# Mutations in a nanobody directed at a Bacillota thioesterase domain-containing protein

A lone phenylalanine is the only aromatic residue in the site considered here, where it lies among aliphatic and charged side chains, many of them acidic. The site spans strands and loops of the target, a thioesterase domain-containing protein from Bacillota, and the binder is a 119-residue nanobody (VHH).

Target sequence, possibly one domain of the protein: MPDINVNDDIALKIKNDPFPKHMGVEIIELSPGFARVSMKVQEHMTNILRITHGGVVFTLADVALGIASNARGSAAVAVNVNINFIRASRPGDVLIATAEEVHLGRRTANYRITIEDDDGKVVAMAQGLVFRES

Starting nanobody: QLQLVESGGGLVQPGGSLRLSCEASGFTHRILTRGWYRQAPGKQRELVAFINVTRKTKYADSVKGRFTISRDNAKNTVYLQMNSLRPEDTAIYYCAAKIRDGLDVYYYWGKGTPVTVSS

Modelled complex:
Amino acid sequence: MPDINVNDDIALKIKNDPFPKHMGVEIIELSPGFARVSMKVQEHMTNILRITHGGVVFTLADVALGIASNARGSAAVAVNVNINFIRASRPGDVLIATAEEVHLGRRTANYRITIEDDDGKVVAMAQGLVFRES
Amino acid sequence: QLQLVESGGGLVQPGGSLRLSCEASGFTHRILTRGWYRQAPGKQRELVAFINVTRKTKYADSVKGRFTISRDNAKNTVYLQMNSLRPEDTAIYYCAAKIRDGLDVYYYWGKGTPVTVSS
């Protein structure tokens, strides 16, 4: 059962976002400035080496960032996202992305995003800067 | 500060059951994995069971089929249901939480709750 600690309007907008839904992203935990989501890697998500496409891993990080930053209620848009790919994953793996606000400014916020597999091994690390409507 | 408080230990006869609880407070959002270790007199502390945020579980071979770990996120509590207890399960049981900070992994421990399985 997801642990959602935001008002109902925000929760509904996040749950109805079609792109994460299309990717099979599930919300595990959500609060202002924090999101934890999961996604099962599907067969069509691989690159030519038959490991999870870097674009898919990045997408999960970006989704986590967007959910966490917009959970505060004010619109937030990504300005910069940097990702380091650490460990390969494969179809059938469950990836867990956690986005944490590490600095909250008036017009900006900075996030740390960590992606792990279901065994707790680091798959990727990202940092995101968002612009906030305040 | 993350704090872990165990309860539910005690004395039980072989074949009996106990349910351990571990309530977490503090930096609970950073906890990736919750679990139980145990340490019998004269032995090293060993893994008993883990449960992660997607509820995937891992058990020591010696307890598979007898012990069940579960979590209640609303109460920030993890349970260890121990059935068909044997004298060799006698140990101090420690609640553990794994926290990741970047590439670093930290473990936090409760004070432990003793379990004695004896006639």

Residues are numbered sequentially along each chain, without an antibody numbering scheme. All structures are computed rather than measured, so every effect on binding is a prediction. Each variant is made from the working design, the best one up to that point.

(1) H29L+R30G alters CDR1, where H29 rests on target F34 and makes a backbone hydrogen bond to target R36, and R30 forms a salt bridge with target E100. The variant is predicted to bind far less tightly than the starting nanobody, which remains the working design. No reliable pose emerges. Loss of the salt bridge and the added flexibility of glycine may contribute, but the mutations cannot be separated.

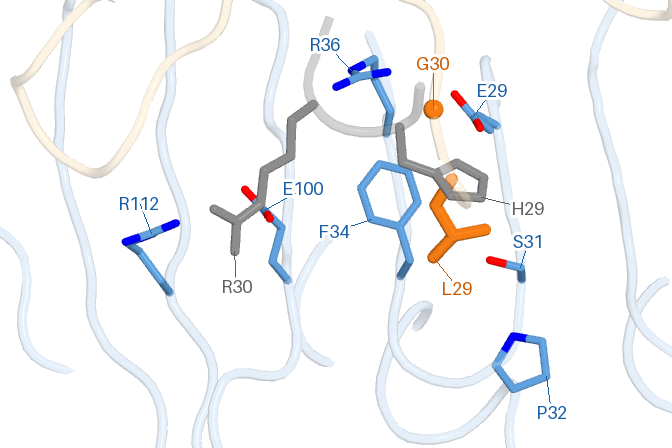
H29L+R30G is laid onto the earlier pose near target F34, R36 and E100, with old side chains gray, new ones orange and target residues blue. Throughout, dashed lines are the polar contacts of just the one model drawn; the text follows the consensus of the predictions, so the two can differ.

(2) H29R alone replaces the histidine that contacts target F34 and R36. The computed result is essentially no net effect on binding, and the mutation is not kept. Arginine preserves both contacts and adds a hydrogen bond to target S31, apparently with little benefit.

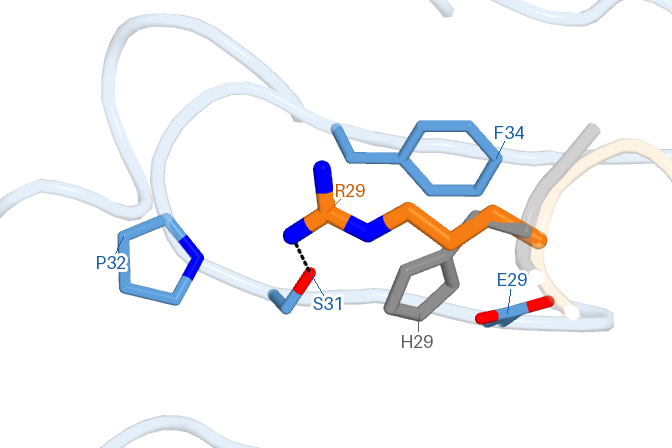
H29R is shown beside target E29, S31, P32 and F34.

(3) T54I+K98R changes CDR2 T54, which touches target I96 and hydrogen-bonds to target D118, and CDR3 K98, which only grazes target G120. The pair boosts predicted binding and becomes the working design. I54 lies against target I28, V94 and I96, while R98 forms a salt bridge with target E116. At target D118, binder K56 gains a salt bridge and binder N52 loses a hydrogen bond. Fuller coverage of the aliphatic patch and the new charge pair are both plausible sources of the gain.

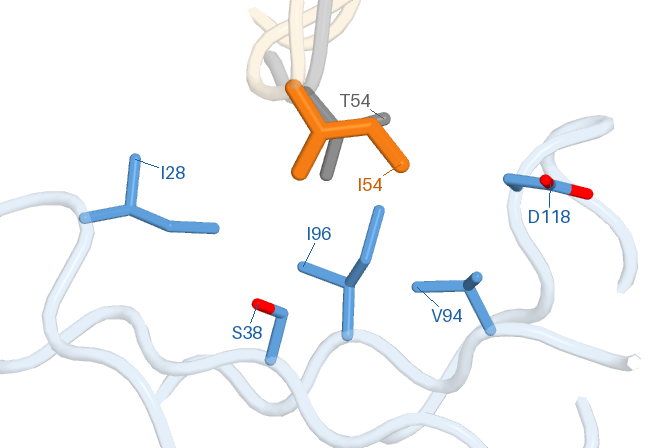
T54I is shown among target I28, V94, I96 and D118.

(4) R98Y+D101Y puts tyrosines in place of the CDR3 residues that form salt bridges with target E116 and R112, respectively. This binder is expected to grip the target much worse and is set aside. It cannot be placed with confidence. Neutral rings would replace neither charge pair, which may explain the loss.

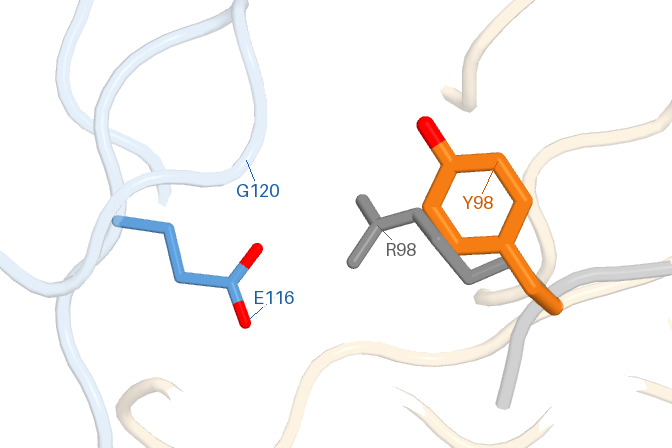
R98Y is overlaid on the earlier pose beside target E116 and G120.

(5) H29F+R100V replaces the histidine on target F34 and an arginine that pairs with target E116 and hydrogen-bonds to the backbone of target G120. The prediction is a large loss in affinity, so the working design stands. No dependable complex is obtained. Valine is too short and nonpolar to reproduce the arginine's bonds, although H29F may share responsibility.

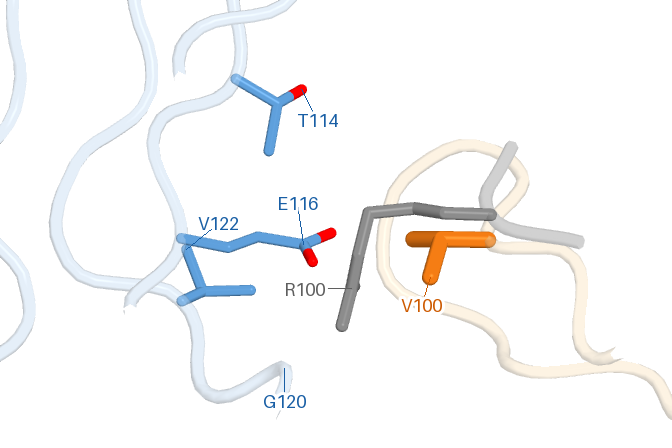
R100V is overlaid on the earlier pose near target T114, E116, G120 and V122.

(6) H29E+R98T removes the same histidine from target F34, along with the other arginine paired with target E116. The modelled complex shows severely impaired binding, and neither mutation is retained. Its geometry is uncertain, but adding a negative charge while removing a positive one plausibly suits this acidic site poorly.

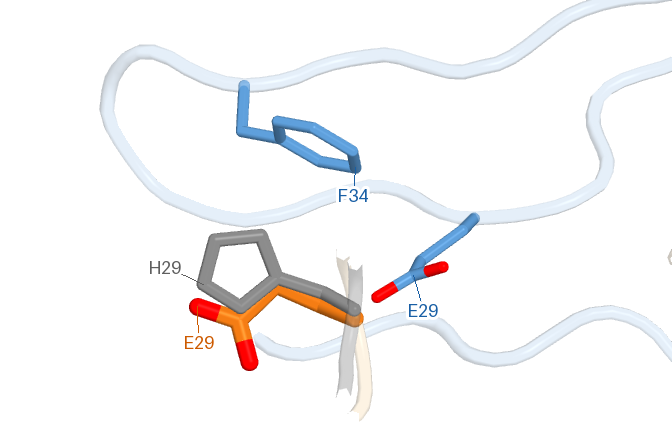
H29E is placed on the earlier pose next to target E29 and F34.

(7) H29V+L103M exchanges the residues that lie against target F34 and M125, respectively. The variant is predicted to bind about as tightly as the working design and is not adopted. M103 still rests on target M125, whereas V29 only brushes target E29 and R36. The histidine's contact with target F34 thus appears dispensable in this setting.

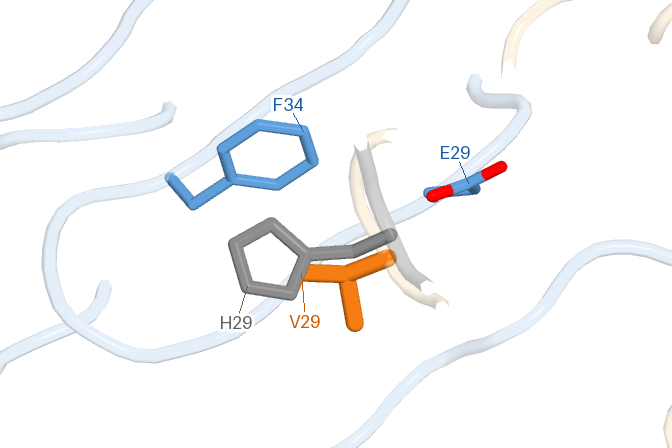
H29V is shown with target E29 and F34.

(8) V53I+R98H enlarges a CDR2 valine seated on target I28, R36 and I96, and replaces an arginine paired with target E116. A large impairment of predicted binding follows, and the variant is dropped. No trustworthy pose is available. Isoleucine might crowd the patch, or the shorter, mostly neutral histidine might fail to sustain the salt bridge.

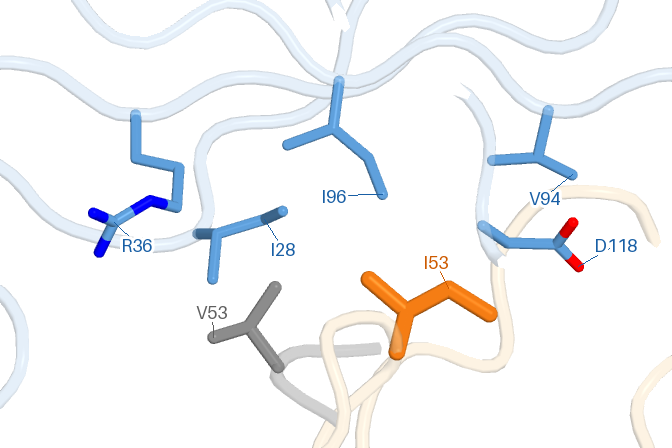
V53I is shown near target I28, R36, V94 and I96.

(9) I31T+D101M changes CDR1 I31, in marginal contact with target R36, and CDR3 D101, which pairs with target R112. The mutations improve computed binding and are carried forward. T31 sits against target I28 and E29, makes backbone hydrogen bonds to target E29 and R36, and adds a further hydrogen bond to that glutamate. M101 scarcely reaches target R112. Binder R30 trades its salt bridge with target E100 for a backbone hydrogen bond to target E29, and binder H29 loses its backbone bond to target R36. A small polar residue at position 31 may let CDR1 settle along the target strand, though D101M could also contribute.

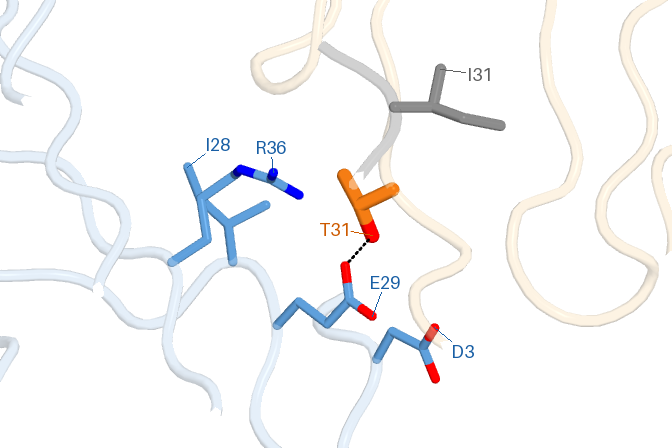
I31T is shown with the old binder laid onto the new pose, near target D3, I28, E29 and R36.

(10) R30H+I54L alters an arginine that now touches target D3 and bonds through the backbone to target E29, together with the isoleucine on target I28, V94 and I96. The binder's predicted grip is much worse, and the working design is unchanged. No convincing pose results. Leucine is also hydrophobic, so the cause may be its different branching, the loss of the arginine, or both.

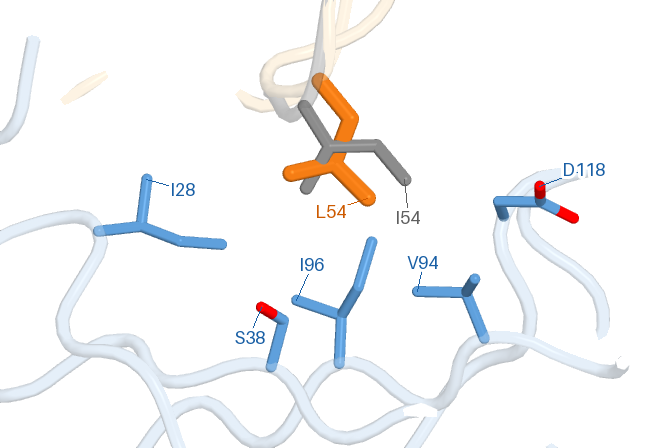
I54L is shown among target I28, V94, I96 and D118.

(11) H29R+I54N replaces the histidine on target F34 and the isoleucine on the aliphatic patch. The models indicate a loss in affinity, and the pair is not kept. R29 barely meets target E29, and N54 retains only target I28. Binder R30 loses its backbone bond to target E29, and binder V53 leaves target I28. Since H29R is neutral in variant 2, albeit in an earlier design, a polar amide on a nonpolar patch is the likelier cause.

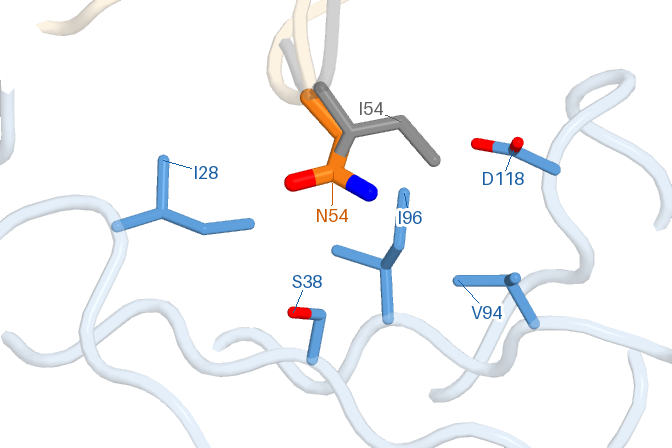
I54N is shown facing target I28, S38, V94 and I96.

(12) H29G removes the side chain lying on target F34. The complex shows impaired binding in the prediction, so histidine stays. G29 makes only glancing contact with target E29, and binder R98 loses a hydrogen bond to the backbone of target G120. Because valine also gives up target F34 without evident penalty in variant 7, loop flexibility may matter more here than the missing contact.

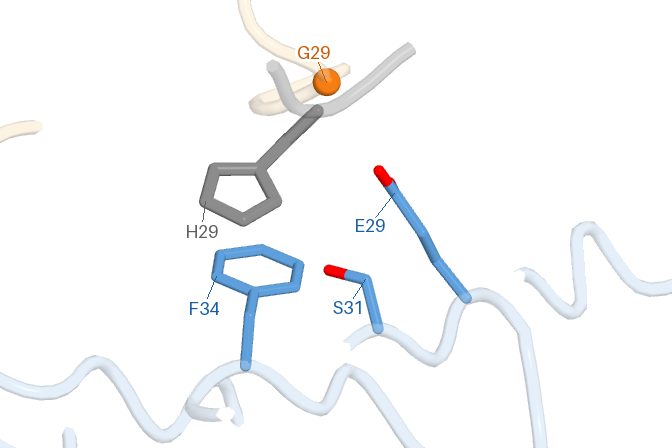
H29G is shown beside target E29, S31 and F34.

(13) M101R replaces a methionine in faint contact with target R112. The variant is predicted to bind more tightly and becomes the working design. R101 has no persistent target partner, so direct contacts do not explain the gain. Longer-range attraction to the acidic surface is one possibility.

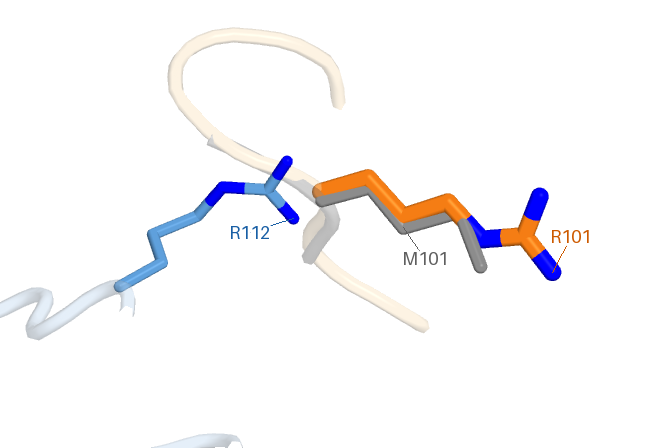
M101R is shown with target R112.

(14) H29L+R30G recurs in a new setting. H29 now contacts target E29 and F34, while R30 pairs with target D3 and hydrogen-bonds to target N5 and, through the backbone, E29. There is little net effect on computed binding, and the working design is retained. L29 lies on target F34 and E100, G30 makes only slight contacts, and binder T31, V53 and I54 each lose some packing. The contrast with variant 1 suggests that the mutations acquired since then reduce dependence on these two side chains.

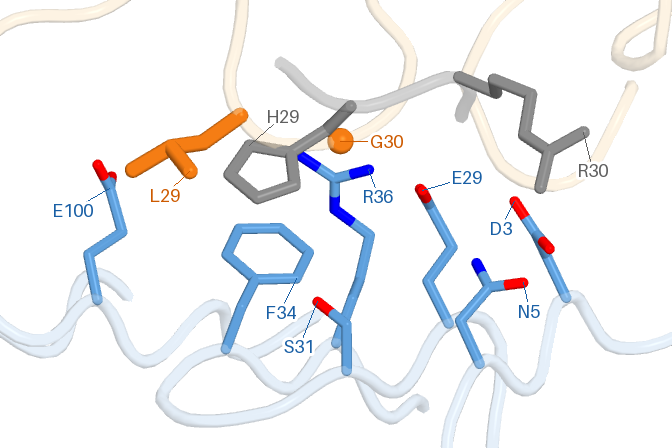
H29L+R30G is shown near target D3, N5, E29, F34 and E100.

(15) T31I+I54T restores two starting residues, replacing the threonine bonded to target E29 and R36 and the isoleucine on target I28, V94 and I96. The pair sharply reduces predicted binding and is discarded. I31 merely skims target R36, and T54 keeps only target I96. Binder R30 and L32 gain packing on target F34 and R36, respectively, while binder R98 loses its bond to target G120. Weakening the CDR1 hydrogen bonds and the hydrophobic contact together probably accounts for the drop.

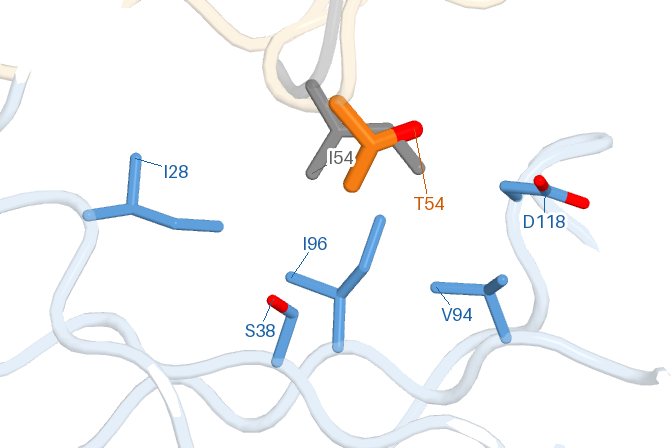
I54T is shown among target I28, V94, I96 and D118.

(16) R30G+T31I changes neighbors that together engage target D3, N5, I28, E29 and R36. The modelled binder holds the target far less well, and the working design stands. G30 hardly touches the target, and I31 keeps only a backbone bond to target R36. Binder N73 gains a hydrogen bond to the backbone of target M1, but binder R98 loses target E116, and both R98 and R100 lose their bonds to target G120. As R30G is tolerated in variant 14, suspicion falls mainly on the loss of T31, which may help position the whole interface.

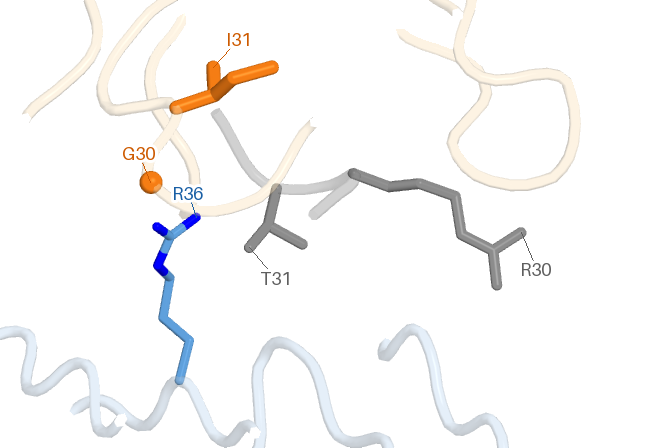
R30G+T31I is shown beside target R36, with the old binder laid onto the new pose.

(17) I54Q+R100V replaces the isoleucine on the aliphatic patch and an arginine that lies across target T114, E116 and V122, bonding to target E116 and G120. A large loss in affinity is expected, and the variant is not kept. Its pose is unresolved. Both mutations plausibly mismatch their surroundings, one bringing a polar group to a nonpolar patch and the other removing a charge partner.

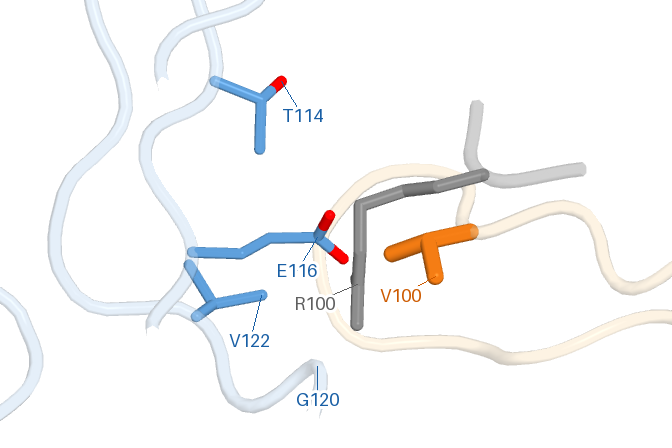
R100V is superimposed on the earlier pose by target T114, E116, G120 and V122.

(18) H29L+R98H changes the histidine on target E29 and F34 and an arginine bonded to target E116 and G120. The complex shows greatly impaired predicted binding, and the pair is rejected. Neither new residue holds a steady contact, although binder R101 gains a salt bridge with target E100. H29L is tolerated in variant 14, so the loss of R98 is the more probable cause.

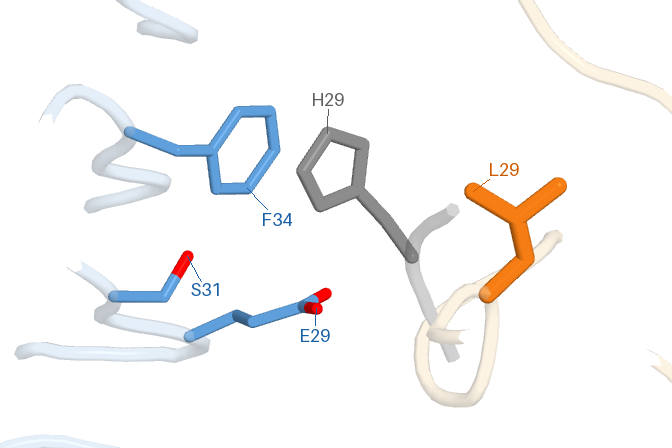
H29L is shown next to target E29, S31 and F34.

The best design overall is variant 13, which differs from the start by I31T+T54I+K98R+D101R. It is predicted to bind far better than the starting nanobody, with moderate confidence in the modelled interface.

Final nanobody: QLQLVESGGGLVQPGGSLRLSCEASGFTHRTLTRGWYRQAPGKQRELVAFINVIRKTKYADSVKGRFTISRDNAKNTVYLQMNSLRPEDTAIYYCAARIRRGLDVYYYWGKGTPVTVSS

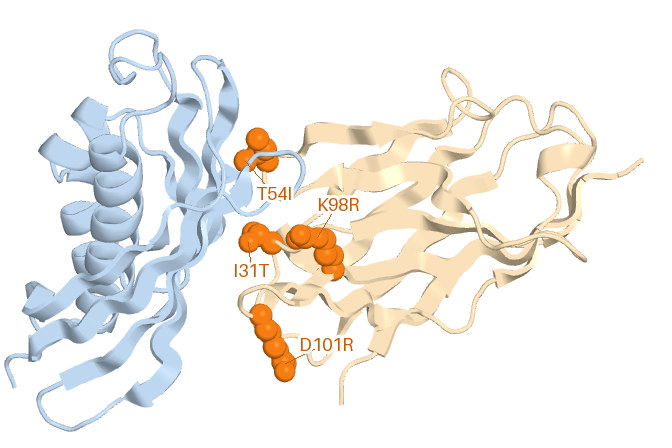
The whole final complex is shown with the target pale blue, the binder pale orange and the side chains that differ from the start as orange spheres.

The predictions favor a binder that engages this target through all three CDRs, although most positions are tested only in paired mutations. In CDR1, they favor a small hydrogen-bonding residue, threonine, at position 31 against target E29 and R36. In CDR2, they favor the branched hydrophobic V53 and I54 over target I28, V94 and I96, with binder K56 beside target D118 and D119. In CDR3, they favor long cationic side chains, R98 and R100, converging on target E116 and the G120 backbone. Arginine is also preferred to methionine at binder position 101, while leucine or methionine at 103 can cover target M125. Binder positions 29 and 30 accept some changes, depending on the rest of the design. The models argue against glycine at 29, isoleucine at 31, polar residues at 54, and uncharged replacements for the arginines at 98 and 100.